The binder covers a surface of a Roadblock/LAMTOR2 domain-containing protein where the exposed edge of a β-sheet runs beside a helix. The target sequence is: MVAKNEFDPLIKKIGKLNKKIRFIAIIHKNGKILKSEMRDEVPSLLKTKNEEKFCQDVTARRKMREEFDKSLGKVRFVNVERENISQIVMYAKTKSLFITVEPEISITDKTKIISQIKKLTVNLK

The starting design is a 64-residue minibinder: QPLFALAGPNEVEASVKDGSDREYEIQVVEVFILYFEYKREKHGLSEKEEKELAALKERLKELQ

Predicted starting complex, target first:
């Protein structure tokens, strides 16, 4: 028996969008991980200690980007291409959504994932 | 036209406007098209990247 988490339905829906999605985290703007899920067993990067550090880095980068909001507008999504993984970050009012995908995913599939997540998170604050 | 910024050669930050789902998807696709066209101009694109850019342009036609 697993305790309910209000984000479980959202994470499940996001994970079903594409088979190449590896990891999903919902992170409060204070840096706390509210919920995360890994699709398959993965390298140490996704173990609890490394996961927390990675999510804290996501929060720190959001704060840096927000310094320019008045001049440039708010950042809606970030896409990072890495050699072994691809990263997508999307921002809601008080929460950040962090997703990793396999690097061989097509860019067209990424655009669909980003658009579908925006639909799924319309009420996420 | 959507706004984007390069934080590095492999990173895109986008400031797209909210709107209908279709309008949002158009802007997302346009951001990636602009990114690849900028990359082509400055560094050139691999054969795979050219195929990705062509697919994005076809997707944009479908959405419009």
């Amino acid at each position: 028996m697993v305790a309910k988490n209000e984000f479980d339905p959202l994470i499940k829906k996001i994970g079903k969008l594409n088979k190449k999605i590896r990891f999903i985290a919902i992170i409060h703007k204070n840096g706390k991980i509210l919920k995360s899920e890994m699709r398959d067993e993965v390298p140490s990067l996704l173990k609890t200690k490394n996961e927390e550090k990675f999510c804290q880095d996501v929060t720190a980068r959001r704060k840096m980007r927000e310094e320019f909001d008045k001049s440039l507008g708010k950042v809606r999504f970030v896409n990072v291409e890495r050699e072994n993984i691809s990263q997508i970050v999307m921002y809601a009012k008080t929460k950040s959504l962090f997703i990793t995908v396999e690097p061989e995913i097509s860019i067209t599939d990424k655009t669909k994932i980003i658009s579908q997540i925006k639909k799924l998170t319309v009420n996420l604050k | 036209q959507p706004l984007f910024a390069l934080a590095g050669p492999n990173e895109v930050e986008a400031s797209v406007k909210d709107g209908s789902d279709r309008e949002y998807e158009i802007q997302v696709v346009e951001v990636f098209i602009l990114y690849f066209e900028y990359k082509r101009e400055k560094h050139g694109l691999s054969e795979k990247e050219e195929k990705e850019l062509a697919a994005l342009k076809e997707r944009l036609k479908e959405l419009q």

The binder's second strand pairs with the sheet edge, between target Arg76 and Glu81. Its first helix lies against target Phe77 and the helical face from Ile107 to Lys119, and its second helix meets target Ile107. All structures and binding effects described here are computed, and none is measured. Each variant is compared with the parent, the best design up to that point.

N10E and E11Y, when placed together in the parent, shift predicted binding very unfavorably. In the parent, binder Asn10 makes a backbone hydrogen bond with target Glu81, while binder Glu11 forms a salt bridge with target Arg65. The variant has no reliably modelled placement on the target. An acid beside Glu81 and the loss of the salt bridge are both plausible causes.

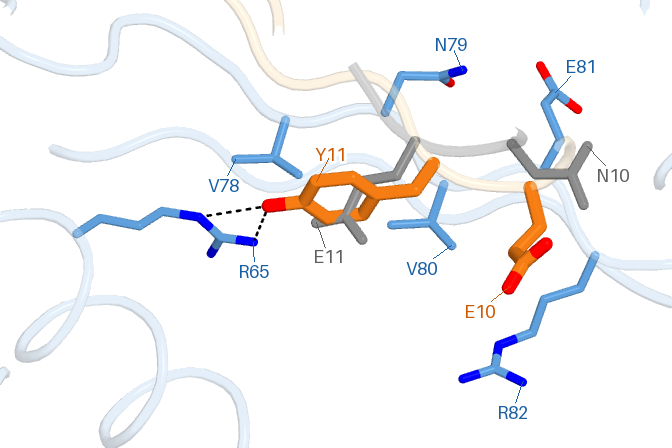
N10E and E11Y near target Arg65, Val80 and Glu81, with old side chains in gray, new ones in orange and target residues in blue. Throughout, dashed lines are the polar contacts of just the one model drawn; the text counts only contacts that most of the models share.

Under E52D, predicted binding is better. Binder Glu52, in the second helix, touches target Ser106 and Ile107 and hydrogen bonds to the Ile107 backbone. The shorter Asp keeps only the contact with Ile107, while binder Val12 settles against target Asn79. A compact acid may fit more easily at the start of the target helix, although the contacts alone do not explain the gain. This variant becomes the parent.

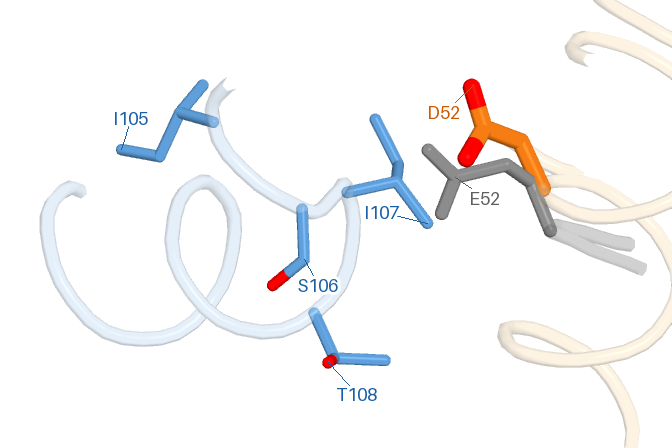
E52D beside target Ser106 and Ile107.

Should the binder carry L3H, its affinity is expected to hold roughly steady. Binder Leu3, in the first strand, has no persistent contact with the target, and His only grazes target Leu72. The position appears peripheral, and Leu is retained.

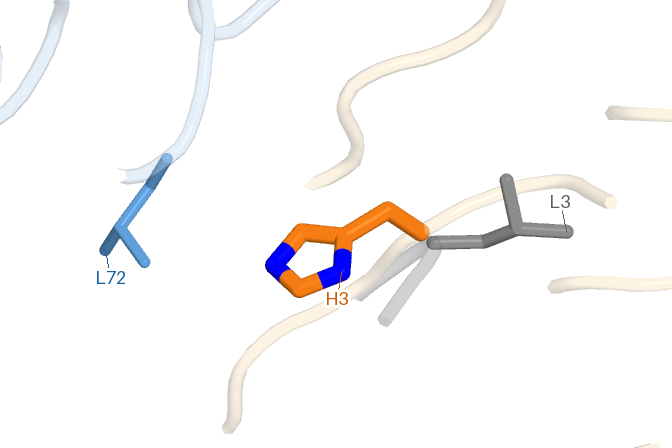
L3H near target Leu72.

E13D shifts modelled binding unfavorably. From the pairing strand, binder Glu13 lies over target Val75 and Val78 and forms a salt bridge with Arg65. Asp holds none of these contacts, and binder Phe36 also leaves target Ile107. The charge is unchanged, so the likely problem is a side chain too short to reach the arginine. Glu13 stays.

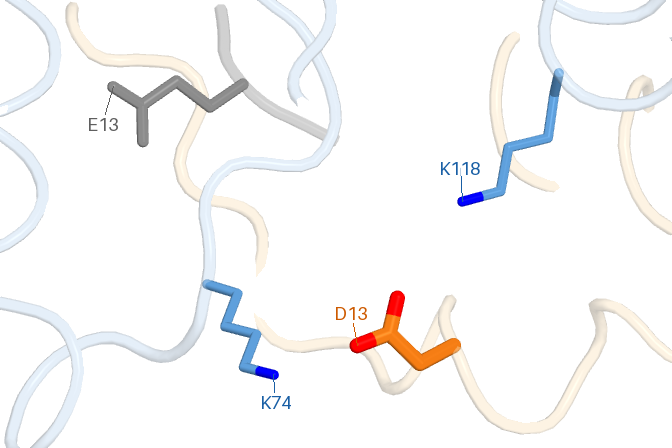
E13D, with the old binder overlaid on the new pose and target Lys74 and Lys118 drawn.

With A14G, predicted binding is essentially unaffected. Binder Ala14 makes backbone hydrogen bonds with target Arg76 and Phe77, and its methyl group touches Phe77. Gly gives up that touch but keeps the hydrogen bonds, suggesting that the main chain does most of the work here. The parent is unchanged.

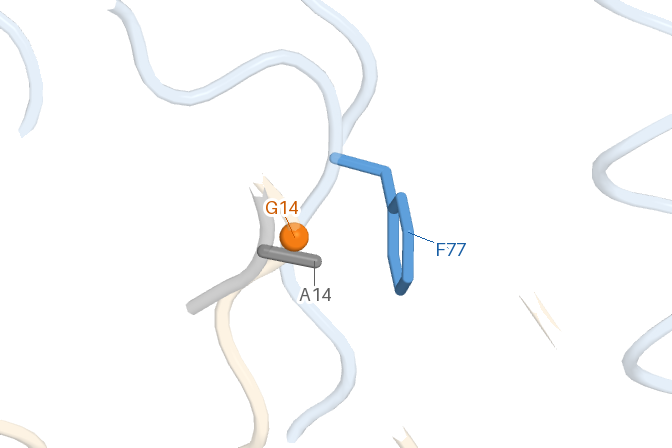
A14G beside target Phe77.

If the binder carries A5K, its computed affinity stays about the same. Neither Ala nor Lys at this first-strand position engages the target consistently, so the added charge has no evident partner. The substitution is not kept.

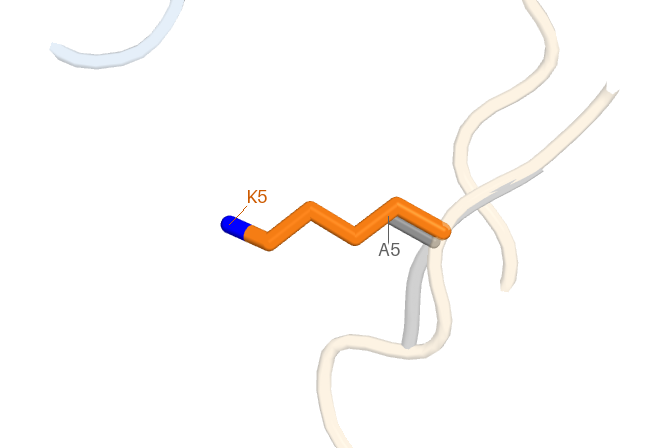
A5K, with no target residue near enough to be drawn.

E11I and R59H together move predicted binding in an unfavorable direction. In this parent, binder Glu11 forms salt bridges with target Arg61 and Arg65; Ile cannot, and touches only Val80. In the second helix, His59 rests against target Thr108, replacing an Arg that sat near the like-charged Lys112. Losing the salt bridges may outweigh any relief of repulsion, but the effects are not separated, and neither substitution is kept.

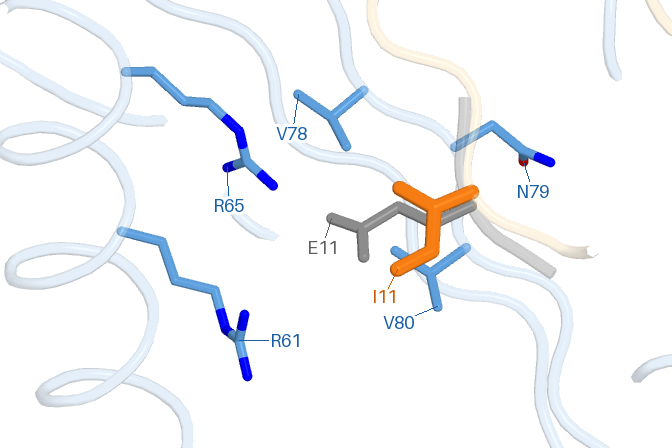
E11I near target Arg61, Arg65 and Val80.

Under A14R and V31I, modelled binding is much worse. Binder Ile31 touches target Phe77 as Val did, but Arg14 loses the backbone pairing with target Arg76 and Phe77. The binder shifts, and its Asn10 and Glu11 part from target Glu81 and Arg65. Since Ala and Gly both fit at position 14, crowding by Arg is a reasonable inference, though V31I may contribute. Both are discarded.

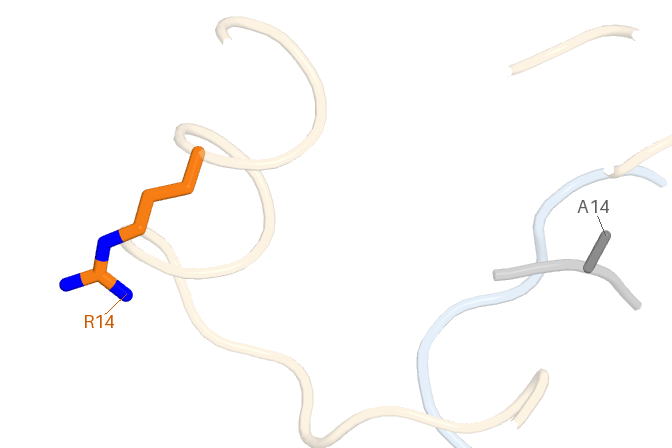
A14R, with the old binder overlaid on the new pose and no target residue near enough to be drawn.

Should the binder carry Y24S, its affinity is predicted to fall. Binder Tyr24, in the first helix, lies against target Ile114, Ser115 and Lys118. Ser only brushes Ser115, and nearby binder Val28 loses contact with target Phe77. A small polar side chain probably leaves uncovered the nonpolar surface that the ring buried. The parent keeps Tyr.

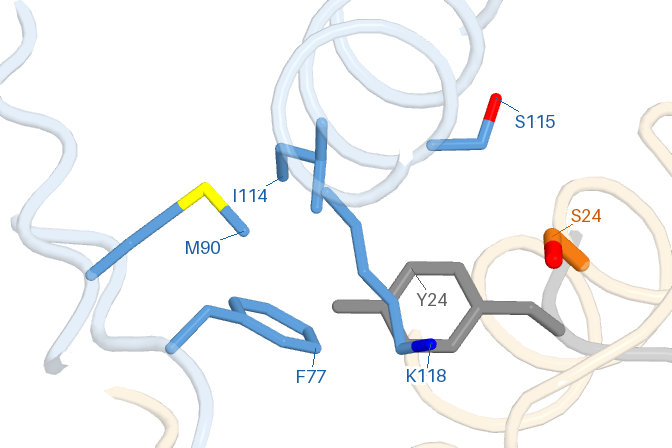
Y24S near target Ile114, Ser115 and Lys118.

D52T shifts predicted binding sharply for the worse. Binder Asp52 sits against target Ile107, whereas the Thr variant cannot be placed on the target with confidence. Thr is neutral and β-branched, and may suit both the binder helix and the start of the target helix less well than either acid. Asp52 is retained.

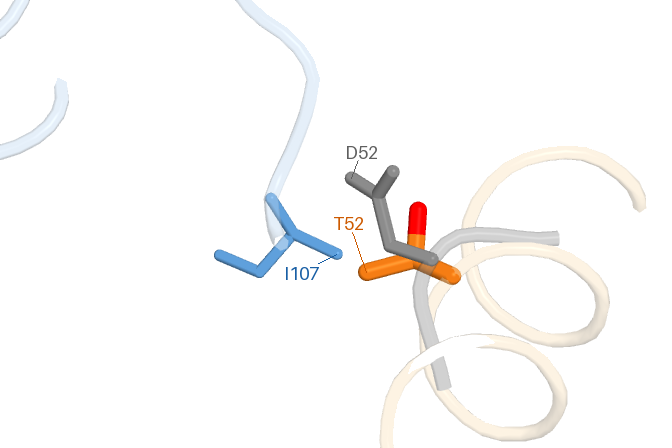
D52T beside target Ile107.

With H43Q and D52E, computed binding is worse. Binder position 43, in a loop, stays clear of the target as either His or Gln. Glu52 regains its contact with target Ser106 and its hydrogen bond to the Ile107 backbone, yet the variant does not benefit. This agrees with the earlier preference for Asp, although H43Q could play a part. Neither is carried forward.

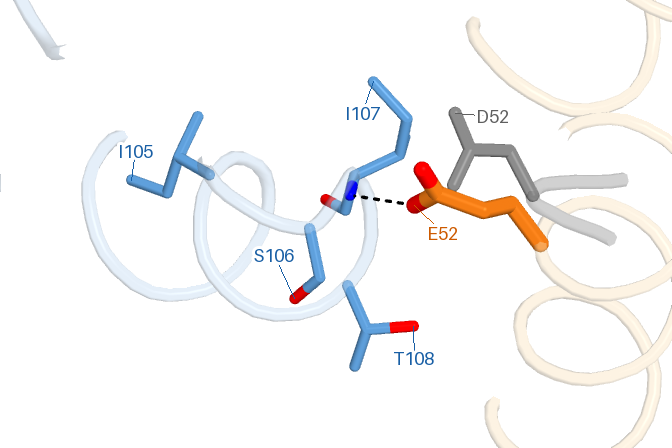
D52E beside target Ser106 and Ile107.

If the binder carries Y24F, its predicted affinity rises substantially. Binder Phe24 keeps the contacts of Tyr with target Ile114, Ser115 and Lys118 and adds Arg76. Target Lys118 also gains a contact with binder Asp18, a hydrogen bond to the Gly19 backbone and a salt bridge with Asp21. Removing the hydroxyl plausibly lets the ring seat better in a largely nonpolar site, drawing the adjoining loop toward the lysine. This variant becomes the parent.

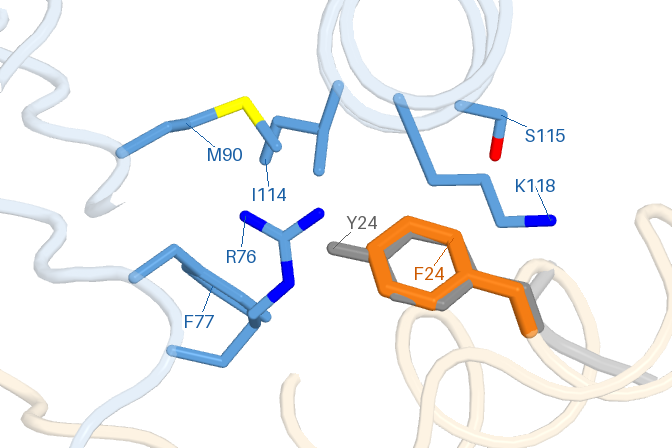
Y24F among target Arg76, Phe77, Met90, Ile114, Ser115 and Lys118.

D21T, when placed in this parent, shifts modelled binding very unfavorably. Binder Asp21, early in the first helix, forms the salt bridge with target Lys118 and touches Lys119. Thr meets Ser115 instead, and binder Asp18 also loses Lys118. New contacts elsewhere do not compensate, which suggests that these lysines call for a negative charge. Asp21 stays.

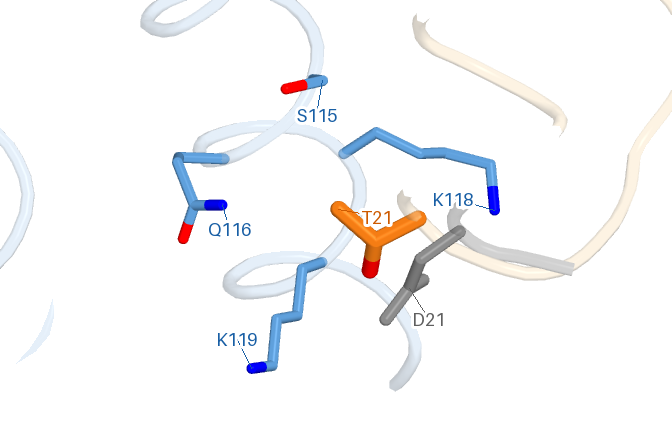
D21T near target Ser115, Lys118 and Lys119.

Under F24A and V28M, predicted binding is far worse. Binder Met28 touches the same target residues as Val did, namely Phe77, Thr111 and Ile114. Ala24, however, hardly reaches target Lys118, and binder Asp18, Gly19 and Asp21 all lose that lysine. The missing ring is the likelier cause, in line with Y24S, but V28M is not tested alone. Both are dropped.

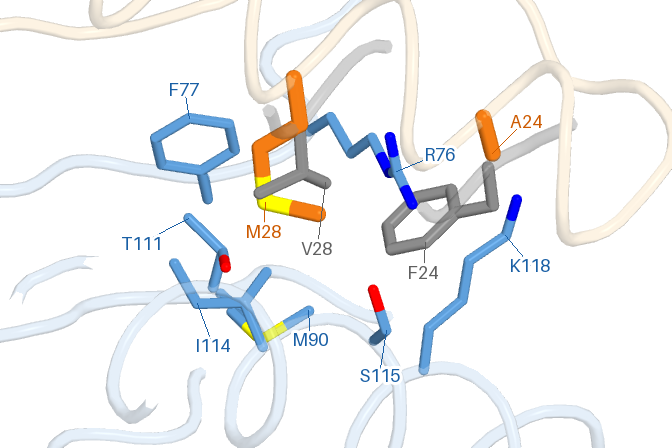
F24A and V28M facing target Phe77, Thr111, Ile114 and Lys118.

Should the binder carry F4Y and F36V, its affinity is expected to rise. Binder Tyr4, in the first strand, reaches target Leu72, which Phe did not hold. Val36 in the first helix largely gives up the contact of Phe with target Ile107, while binder Tyr35 gains a hydrogen bond and Lys39 a salt bridge with target Glu81. Less bulk at position 36 may let the helix approach the sheet edge, but neither substitution can be credited alone. Both enter the parent.

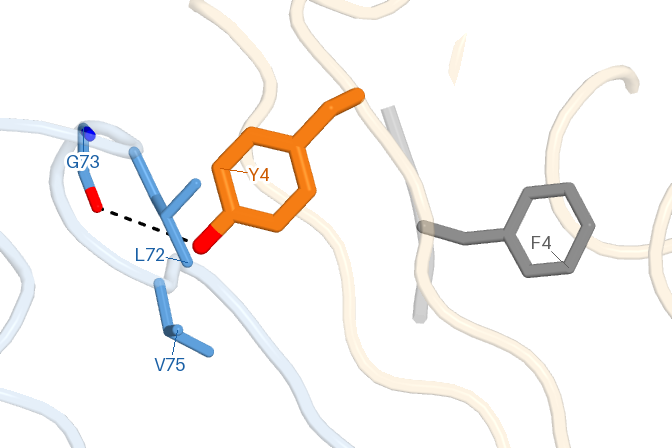
F4Y near target Leu72, Gly73 and Val75, with the old binder overlaid on the new pose.

E11Q and F32H together shift predicted binding strongly in the unfavorable direction. Binder Gln11 touches target Val80, just as Glu does in this parent. Binder Phe32, in the first helix, spans target Phe77, Asn79, Ile107, Lys110, Thr111 and Ile114. His hydrogen bonds to Asn79 but loses Lys110 and Ile114. A smaller, polar ring probably fills this hydrophobic patch poorly, although the lost charge at position 11 may also matter. Neither is kept.

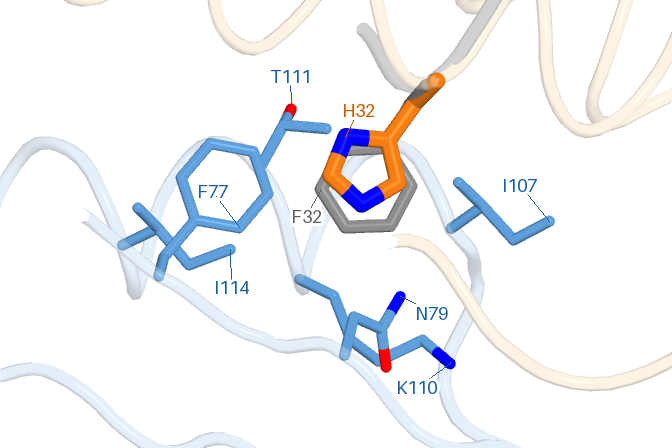
F32H among target Phe77, Asn79, Ile107, Thr111 and Ile114.

The best design overall carries F4Y, Y24F, F36V and E52D. It has a confidently modelled interface and is predicted to bind far better than the starting design. Its sequence is: QPLYALAGPNEVEASVKDGSDREFEIQVVEVFILYVEYKREKHGLSEKEEKDLAALKERLKELQ

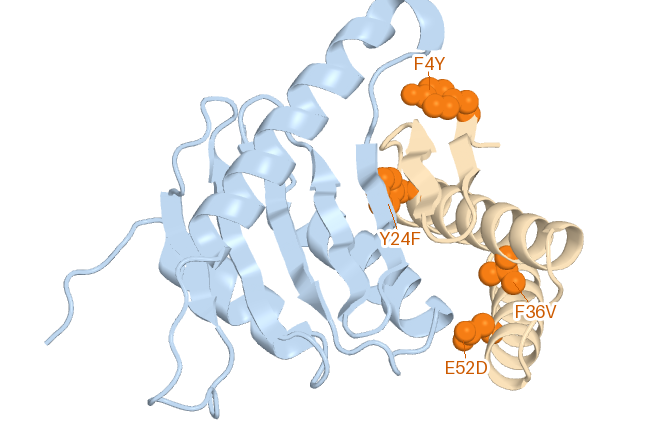
The final complex, with the target in pale blue, the binder in pale orange and side chains that differ from the start as orange spheres.

For this target, the predictions favor a binder strand that pairs with the sheet edge, backed by a helix whose nonpolar face covers target Phe77, Ile107, Thr111 and Ile114. Binder position 24 does best with Phe, and Phe32, Val28 and Val31 complete that face. Position 14 accepts Ala or Gly, consistent with a backbone role. Around this core, the predictions favor acids of suitable length: binder Glu13 to reach target Arg65, Asp21 for Lys118, and Asp52 beside Ile107, whose backbone it hydrogen bonds to in the final model. Tyr4 and Val36 are favored as a pair, with binder Tyr35 and Lys39 engaging target Glu81, while positions 3 and 5 tolerate the changes tried.

The predictions argue against a small residue at binder position 24, a shortened acid at 13, and Thr at 21 or 52. On the weaker evidence of paired substitutions, they also disfavor a bulky residue at 14, a polar ring at 32 and removal of the acid at 11.